The target is the RNA polymerase sigma-70 region 2 domain-containing protein from Planctomycetaceae.

Target sequence: MNDVIVNNEFFQQLLRHQGQLHAYVLSLVGNTSDARDVLQDINQCLLEKQNSFTQGTNFLAWSRKVAFYKIQSYWRDQSRSRVLFDDDLLNSMSETINSMPDIYNEQIEAMRSCLTQLPEDKRTLMQQRYGQFLPLKSIADYWGKSEKAISVMLLRIRLRLQDCIQKTIAARTRF

Starting binder, 64 residues: MTEDVFSAIFAILAALKRLVRKIDREEENDDDDDDSDKAKRELEILEDLLDEAFMEAMRYFFRN

Structure prediction before any mutation:
């Protein structure tokens, strides 16, 4: 049964924004496999609702509103088996994502620059975890520290990277 | 896609920073309520999400 007539222009917008929608879903779902499944459900919903989209308006903003309702359903279905993000946290993360400028290439370049600015020991820790995919136990053994200490070190590095990236982008956009 | 994962990382980092500030304010006010414990639990969940996203993304920066 094909009740939905796919508008070619709408379909091209949907394809163009798949990357941004996937990032939005991954940010709020946090599991790569589940995020893929939720995105598939979102895409089906968007196609069914294509007549609700007003041409010439912001497709990403409209599609993220639809996606947000699907993500809320995902978390409600998880409530029996896992710790749940409450709606306030989900709304806060969604507002953060929606307010971010569309400057992904600049963010990627800033990340690369900020990674090279890390002290050698912190860069080594990042490579062990994220380049070599070592378990925290193995990293802890290498550094002679507890797994919790390694987790705290990684958190601090990630927060330093956030600050470095924001400053790098702000410096570029002021001029 | 690589761009997708980087967008997720930046969003999670921003949310994490806001949540840390919320926890710091509540500890500074010497509040010992469920909101402070809930925020710390949410921080742990965000840290796990961020670690997973970094695992997927950072191969492009540390590849060999």
């Amino acid at each position: 049964m094909n009740d939905v007539i796919v508008n070619n222009e709408f379909f091209q917008q949907l394809l163009r924004h798949q990357g941004q929608l996937h990032a939005y879903v991954l940010s709020l779902v946090g599991n790569t496999s589940d995020a893929r499944d939720v995105l598939q459900d979102i895409n089906q919903c968007l196609l069914e609702k294509q007549n609700s989209f007003t041409q010439g308006t912001n497709f990403l903003a409209w599609s993220r509103k639809v996606a947000f309702y699907k993500i809320q359903s995902y978390w409600r279905d998880q409530s029996r088996s896992r710790v749940l993000f409450d709606d306030d946290l989900l709304n806060s993360m969604s507002e953060t994502i929606n307010s971010m400028p569309d400057i992904y290439n600049e963010q990627i370049e800033a990340m690369r620059s900020c990674l090279t600015q890390l002290p050698e020991d912190k860069r080594t820790l990042m490579q062990q975890r994220y380049g070599q995919f070592l378990p925290l136990k193995s990293i802890a053994d290498y550094w002679g520290k507890s797994e919790k200490a390694i987790s705290v070190m990684l958190l601090r590095i990630r927060l330093r990277l956030q600050d470095c990236i924001q400053k790098t982008i702000a410096a570029r956009t002021r001029f | 896609m690589t761009e997708d994962v980087f967008s997720a990382i930046f969003a999670i980092l921003a949310a994490l920073k806001r949540l840390v500030r919320k926890i710091d304010r509540e500890e500074e006010n010497d509040d010992d309520d469920d909101d402070s414990d809930k925020a710390k639990r949410e921080l742990e969940i965000l840290e796990d999400l961020l670690d997973e996203a970094f695992m997927e993304a950072m191969r492009y920066f540390f590849r060999n």

Nothing here has been tested at the bench: the structures, and every verdict on binding, are a model's predictions.

What happens if a leucine facing the target becomes an aromatic ring, while a glutamate further along the same helix loses its charge? This is L46F/E56Q, made on the starting design, the best design so far. The pair is predicted to be tolerated, with binding about unchanged. In the binder's second helix, Leu46 packs against the target's Met93, and Glu56 only grazes Thr32. The variant's modelled placement is too uncertain to show what Phe46 and Gln56 touch, so the contacts don't explain the result. Neither replacement is carried forward.

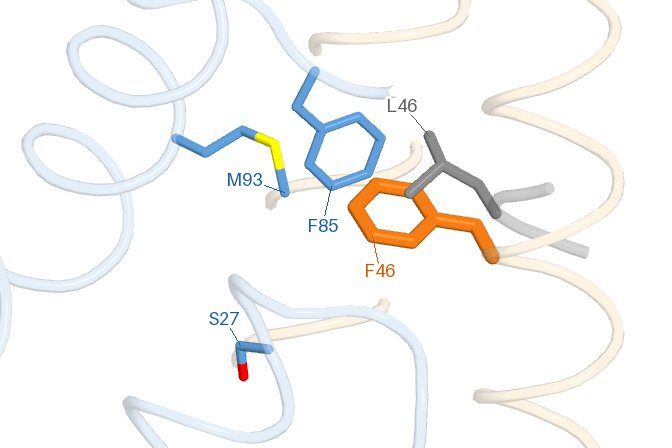
L46F, with the old side chain in gray, the new one in orange and the target's Ser27, Phe85 and Met93 in blue. In every panel, a dashed line is a polar contact in that particular model; a bond that most other predictions lack is treated as absent in the text.

Does Glu56 matter if it is cut back to a single methyl group, as in E56A? Predicted affinity stays level. Glu56 has only a glancing contact with the target's Thr32, so there is probably little to lose, though the variant's own pose is again unclear. The best design so far keeps its glutamate.

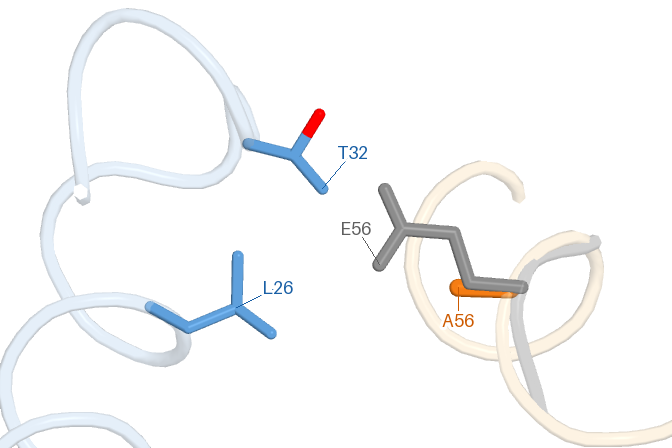
E56A beside the target's Leu26 and Thr32.

Can two nonpolar side chains at the interface be exchanged for lysines? F10K/I45K is predicted to diminish binding. In the best design so far, Phe10 on the first helix lies against the target's Met100, Gln107, Met111 and Ile165, and Ile45 on the second helix meets Val83 and Phe85. Lysine's charge is probably a poor match for such largely nonpolar surroundings. No reliable pose shows where the lysines go, and the pair doesn't reveal which one costs more. Both are dropped.

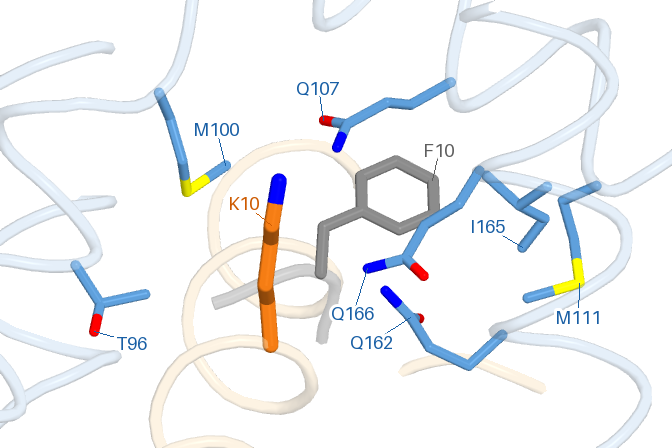
F10K near the target's Met100, Gln107, Met111 and Ile165.

What does the binder's tail need at position 62, and would a small polar residue do? With F62T, predicted affinity falls. Phe62 sits in the loop after the second helix, packed against the target's Leu115, Met126, Gln127 and Gly131. Threonine is smaller and more polar, so it likely offers less nonpolar surface there, although its own contacts can't be read with confidence. Phe62 stays.

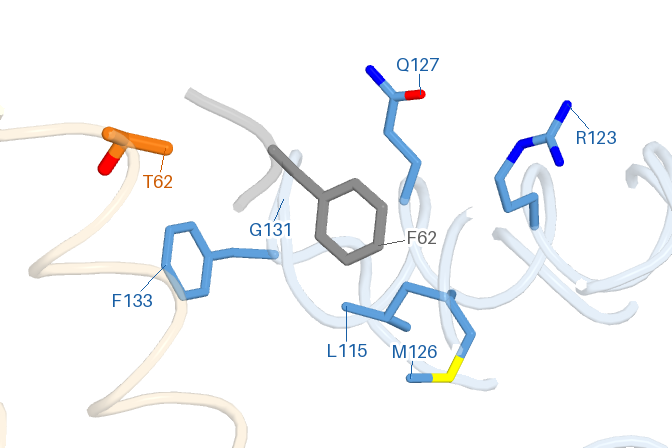
F62T, laid onto the earlier design's pose, near the target's Leu115, Met126, Gln127 and Gly131.

And a charged residue that holds on to nothing in particular: does R41Q change anything? The replacement is predicted to be tolerated, leaving binding about the same. Neither Arg41 nor Gln41, on the second helix, keeps a steady contact with the target, which fits the flat result. The binder's Ala15 does come to rest on Met93, with no visible benefit. Arg41 is retained.

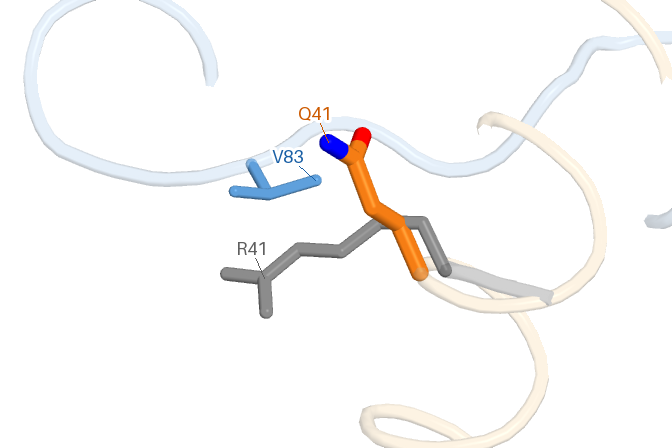
R41Q, with the target's Val83 drawn nearby.

How does the second helix respond when one nonpolar residue is reshaped and an acidic one becomes nonpolar, as in L49I/D51L? The pair is predicted to be damaging. Leu49 packs against the target's Gly30 and Phe85, while Asp51 forms salt bridges with Arg129 and Arg158 and a hydrogen bond with Tyr130. Leucine can't make those charged links, and this is the likelier source of the loss. Still, the replacements came together and the new pose is uncertain, so the blame can't be divided. Neither is kept.

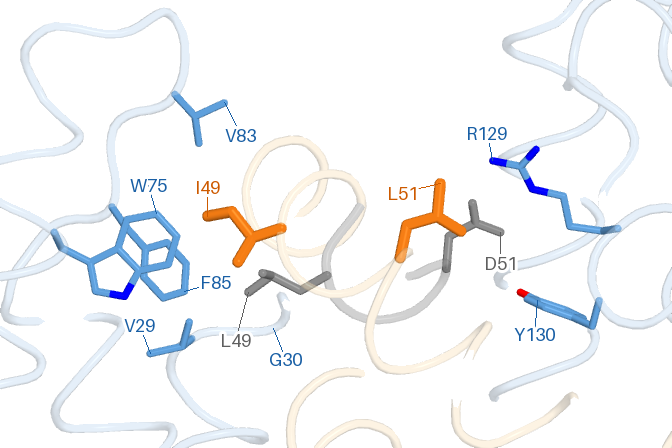
L49I/D51L near the target's Gly30, Phe85, Arg129 and Tyr130.

Now take Ile12, on the first helix, which just brushes the target's Ser27 and Met93. What if it becomes tyrosine? I12Y is predicted to boost binding by a large margin, and it is carried forward. The Tyr12 side chain packs on Ser27 and Met93 and hydrogen-bonds to the backbone of Ser27. A larger aromatic side chain with a polar end plausibly suits this spot, filling space and adding a polar link. The neighbors shift too: Phe10 leaves Met100 for Tyr104 and Ile108, Ala15 reaches Met93, Arg18 gives up a hydrogen bond to Ser92, and Phe54 moves off Arg158.

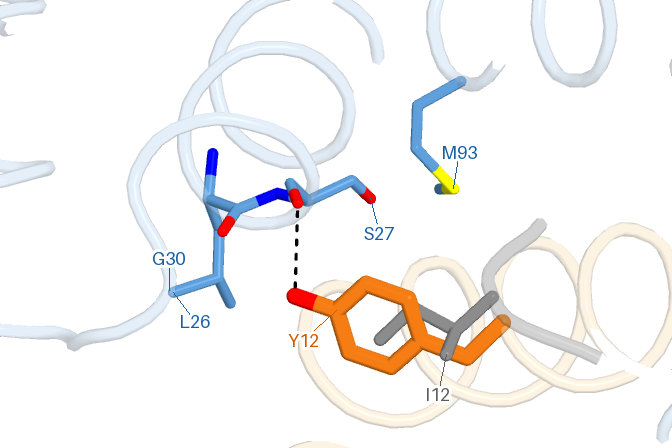
I12Y near the target's Leu26, Ser27 and Met93.

With Tyr12 in place, can Arg18 on the same helix give up its charge for a nonpolar side chain? R18I is predicted to diminish binding. Arginine and isoleucine both touch the target's Thr96 only lightly, so that contact doesn't explain the drop. Elsewhere, Phe10 regains Met100, Lys38 shifts from Asp88 to Asp86, and Ile45 trades Leu89 for Phe85. Losing a charged, polar side chain may matter, but the contacts don't settle it. Arg18 remains.

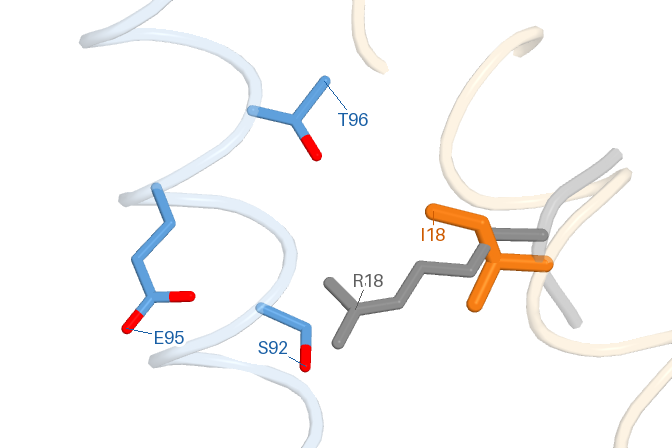
R18I beside the target's Ser92, Glu95 and Thr96.

Is methionine a fair substitute for leucine at position 16, with Glu56 also changed to glutamine? For L16M/E56Q, predicted affinity falls. Met16 keeps Leu16's packing on the target's Leu155 and Leu159, and Gln56 still grazes Thr32. The visible loss is at a distance: the binder's Asp51 no longer forms its salt bridge with Arg158, and Phe54 swaps Leu161 for Arg158. That missing charge pair may contribute, but the two replacements can't be separated. Both are set aside.

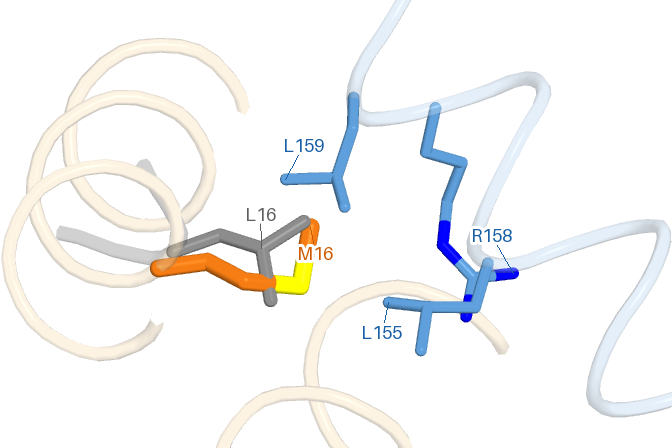
L16M near the target's Leu155, Arg158 and Leu159.

If a lysine already pairs with acidic residues, does arginine do the job any better? K38R is predicted to make no real difference. On the second helix, either side chain forms salt bridges with the target's Asp86 and Asp88 and packs on Asp88. The positive charge is preserved, which probably accounts for the tie. Phe62 also gains a contact with Gly131. Lysine stays in the best design so far.

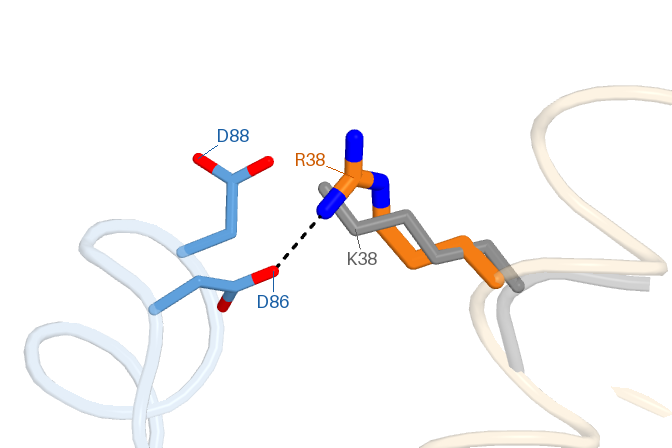
K38R facing the target's Asp86 and Asp88.

What of the start of the first helix, where E3D/D4T shortens one acid and removes another? Together they are predicted to be damaging. Asp3 keeps Glu3's packing on the target's Tyr104 and adds hydrogen bonds to it, one from its backbone. Thr4 still packs on His22 and Ala23 but lacks Asp4's hydrogen bond to His22, and Phe10 loses Tyr104. With gains and losses mixed, the contacts leave the cause open. Glu3 and Asp4 remain.

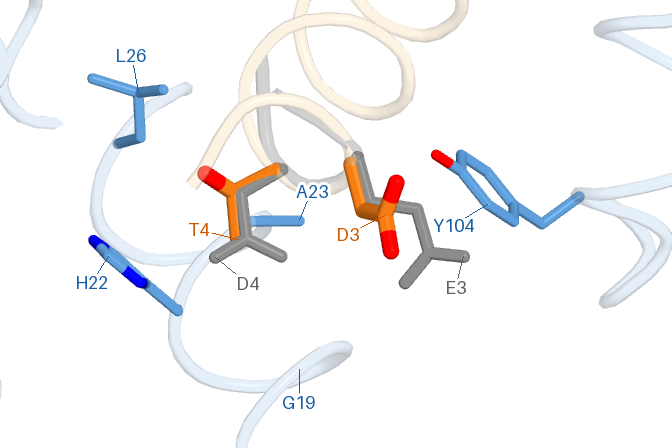
E3D/D4T near the target's His22, Ala23 and Tyr104.

Could the leucines of the first helix be reshaped while staying nonpolar, as in L13M/L16F? Predicted affinity falls. Met13 holds on to the target's Gln162, with a hydrogen bond from its backbone, but leaves Arg158. Phe16 still packs on Leu155 and Leu159. Around them, Phe10 loses Tyr104, Val20 loses Leu159 and Glu47 loses Leu155, while Phe54 gains Arg158. The changed shapes may disturb a close fit, though the pair hides each one's share. Both leucines stay.

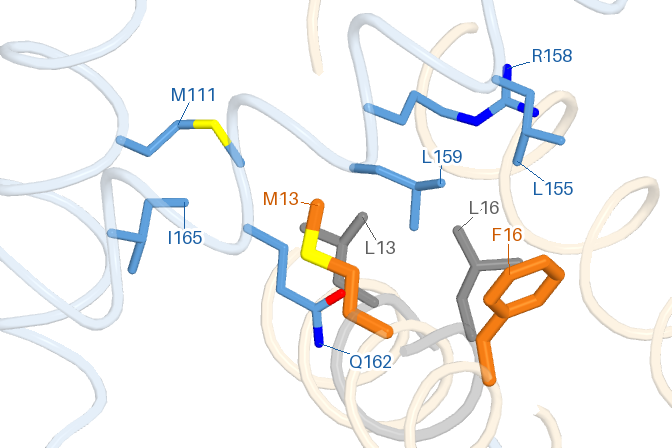
L13M/L16F near the target's Leu155, Arg158, Leu159 and Gln162.

What if Asp4 becomes a neutral glutamine and, at the far end of the chain, Phe62 becomes leucine? D4Q/F62L is predicted to be advantageous, a plain gain, and both replacements are carried forward. Gln4 keeps the packing on the target's His22 and Ala23 without Asp4's hydrogen bond to His22. Leu62 packs on Tyr130, giving up Leu115, Met126, Gln127 and a backbone hydrogen bond to Gln127. Phe61 picks up Ile108. On balance the listed contacts don't explain the improvement, nor show which replacement brings it.

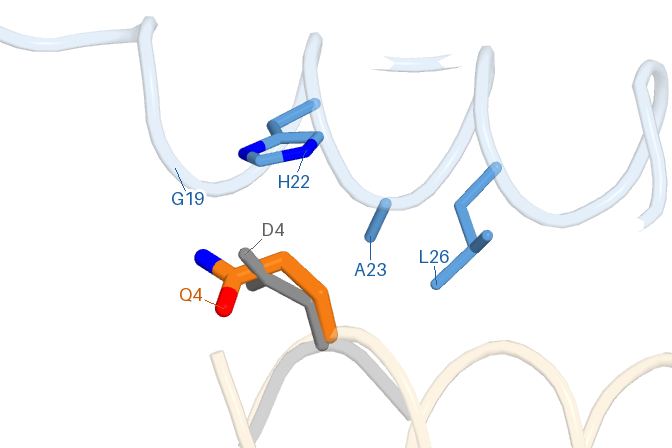
D4Q near the target's His22 and Ala23.

Does more aromatic surface always help? Consider S7F, on the first helix, where Ser7 lightly touches the target's Ala23, Ser27 and Tyr104. It is predicted to diminish binding severely. Phe7 does pack on Ala23, Ile97 and Met100, so extra contact alone isn't enough. Its bulk may crowd a place that suits a small residue. Serine is kept.

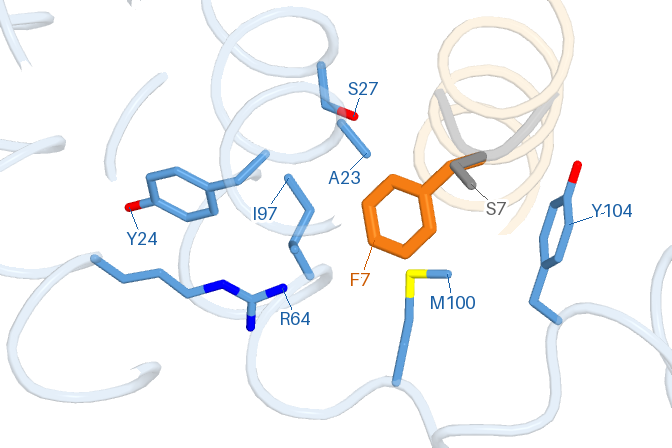
S7F near the target's Ala23, Ile97 and Met100.

Does K38R look any different now that Gln4 and Leu62 are in place? Once more, binding is predicted to hold steady. Lys38 packs on the target's Asp88 and forms a salt bridge with it; Arg38 keeps the salt bridge. The shared positive charge is again the likely reason. Lysine stays.

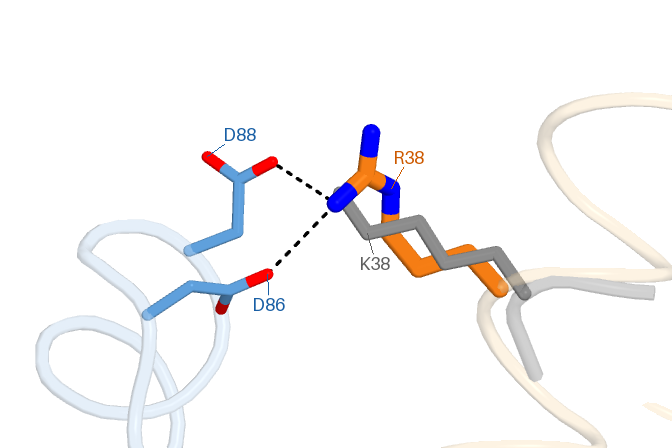
K38R beside the target's Asp86 and Asp88.

Finally, what if a glutamate close to a like charge is neutralized, and a methionine nearer the end of the helix becomes leucine? E42N/M58L is predicted to be neutral overall. Glu42 sits near the target's Asp86 and packs on Leu89; Asn42 keeps the packing and removes the repulsion. Leu58 keeps Met58's contact with Leu115 and adds Tyr130, while Tyr12 gains a hydrogen bond to the backbone of Leu26. These apparent benefits don't raise predicted affinity, and the contacts don't say why. Neither replacement is adopted.

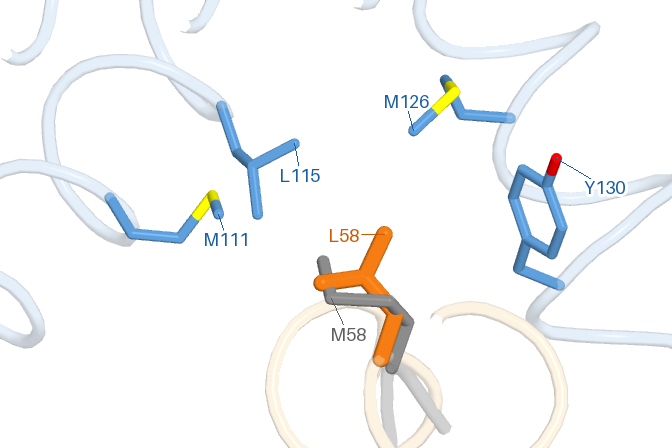
M58L near the target's Leu115 and Tyr130.

The overall best is therefore the starting design with I12Y, D4Q and F62L, predicted to bind far better than the start.

Final binder: MTEQVFSAIFAYLAALKRLVRKIDREEENDDDDDDSDKAKRELEILEDLLDEAFMEAMRYFLRN

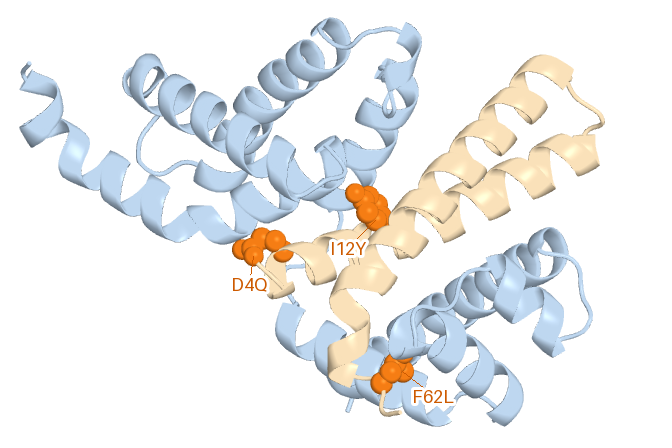
The final complex, with the target in pale blue, the binder in pale orange and the side chains that differ from the start as orange spheres.

So what does this target want from a binder? The predictions favor two helices with a largely nonpolar face and a few well-placed charges. On the first helix, the clearest lesson is position 12, where tyrosine can pack on the target's Ser27 and Met93 and hydrogen-bond to backbone. Phe10 should probably stay nonpolar, and Leu13 and Leu16 look best left as leucine, though each of these was tested only alongside another replacement. Position 7 favors a small residue over phenylalanine, and position 18 favors arginine over isoleucine.

On the second helix, position 38 needs a positive charge opposite Asp86 and Asp88, and lysine or arginine serves equally. Asp51 is worth keeping for Arg129, Arg158 and Tyr130, and Ile45 and Leu49 for their nonpolar packing, again with the doubt that paired replacements leave. In the tail, position 62 disfavors threonine; leucine does well there, but only in company with Gln4. Avoid, then, lysine in nonpolar pockets, bulk where a small residue fits, and the assumption that more contacts must mean stronger predicted binding.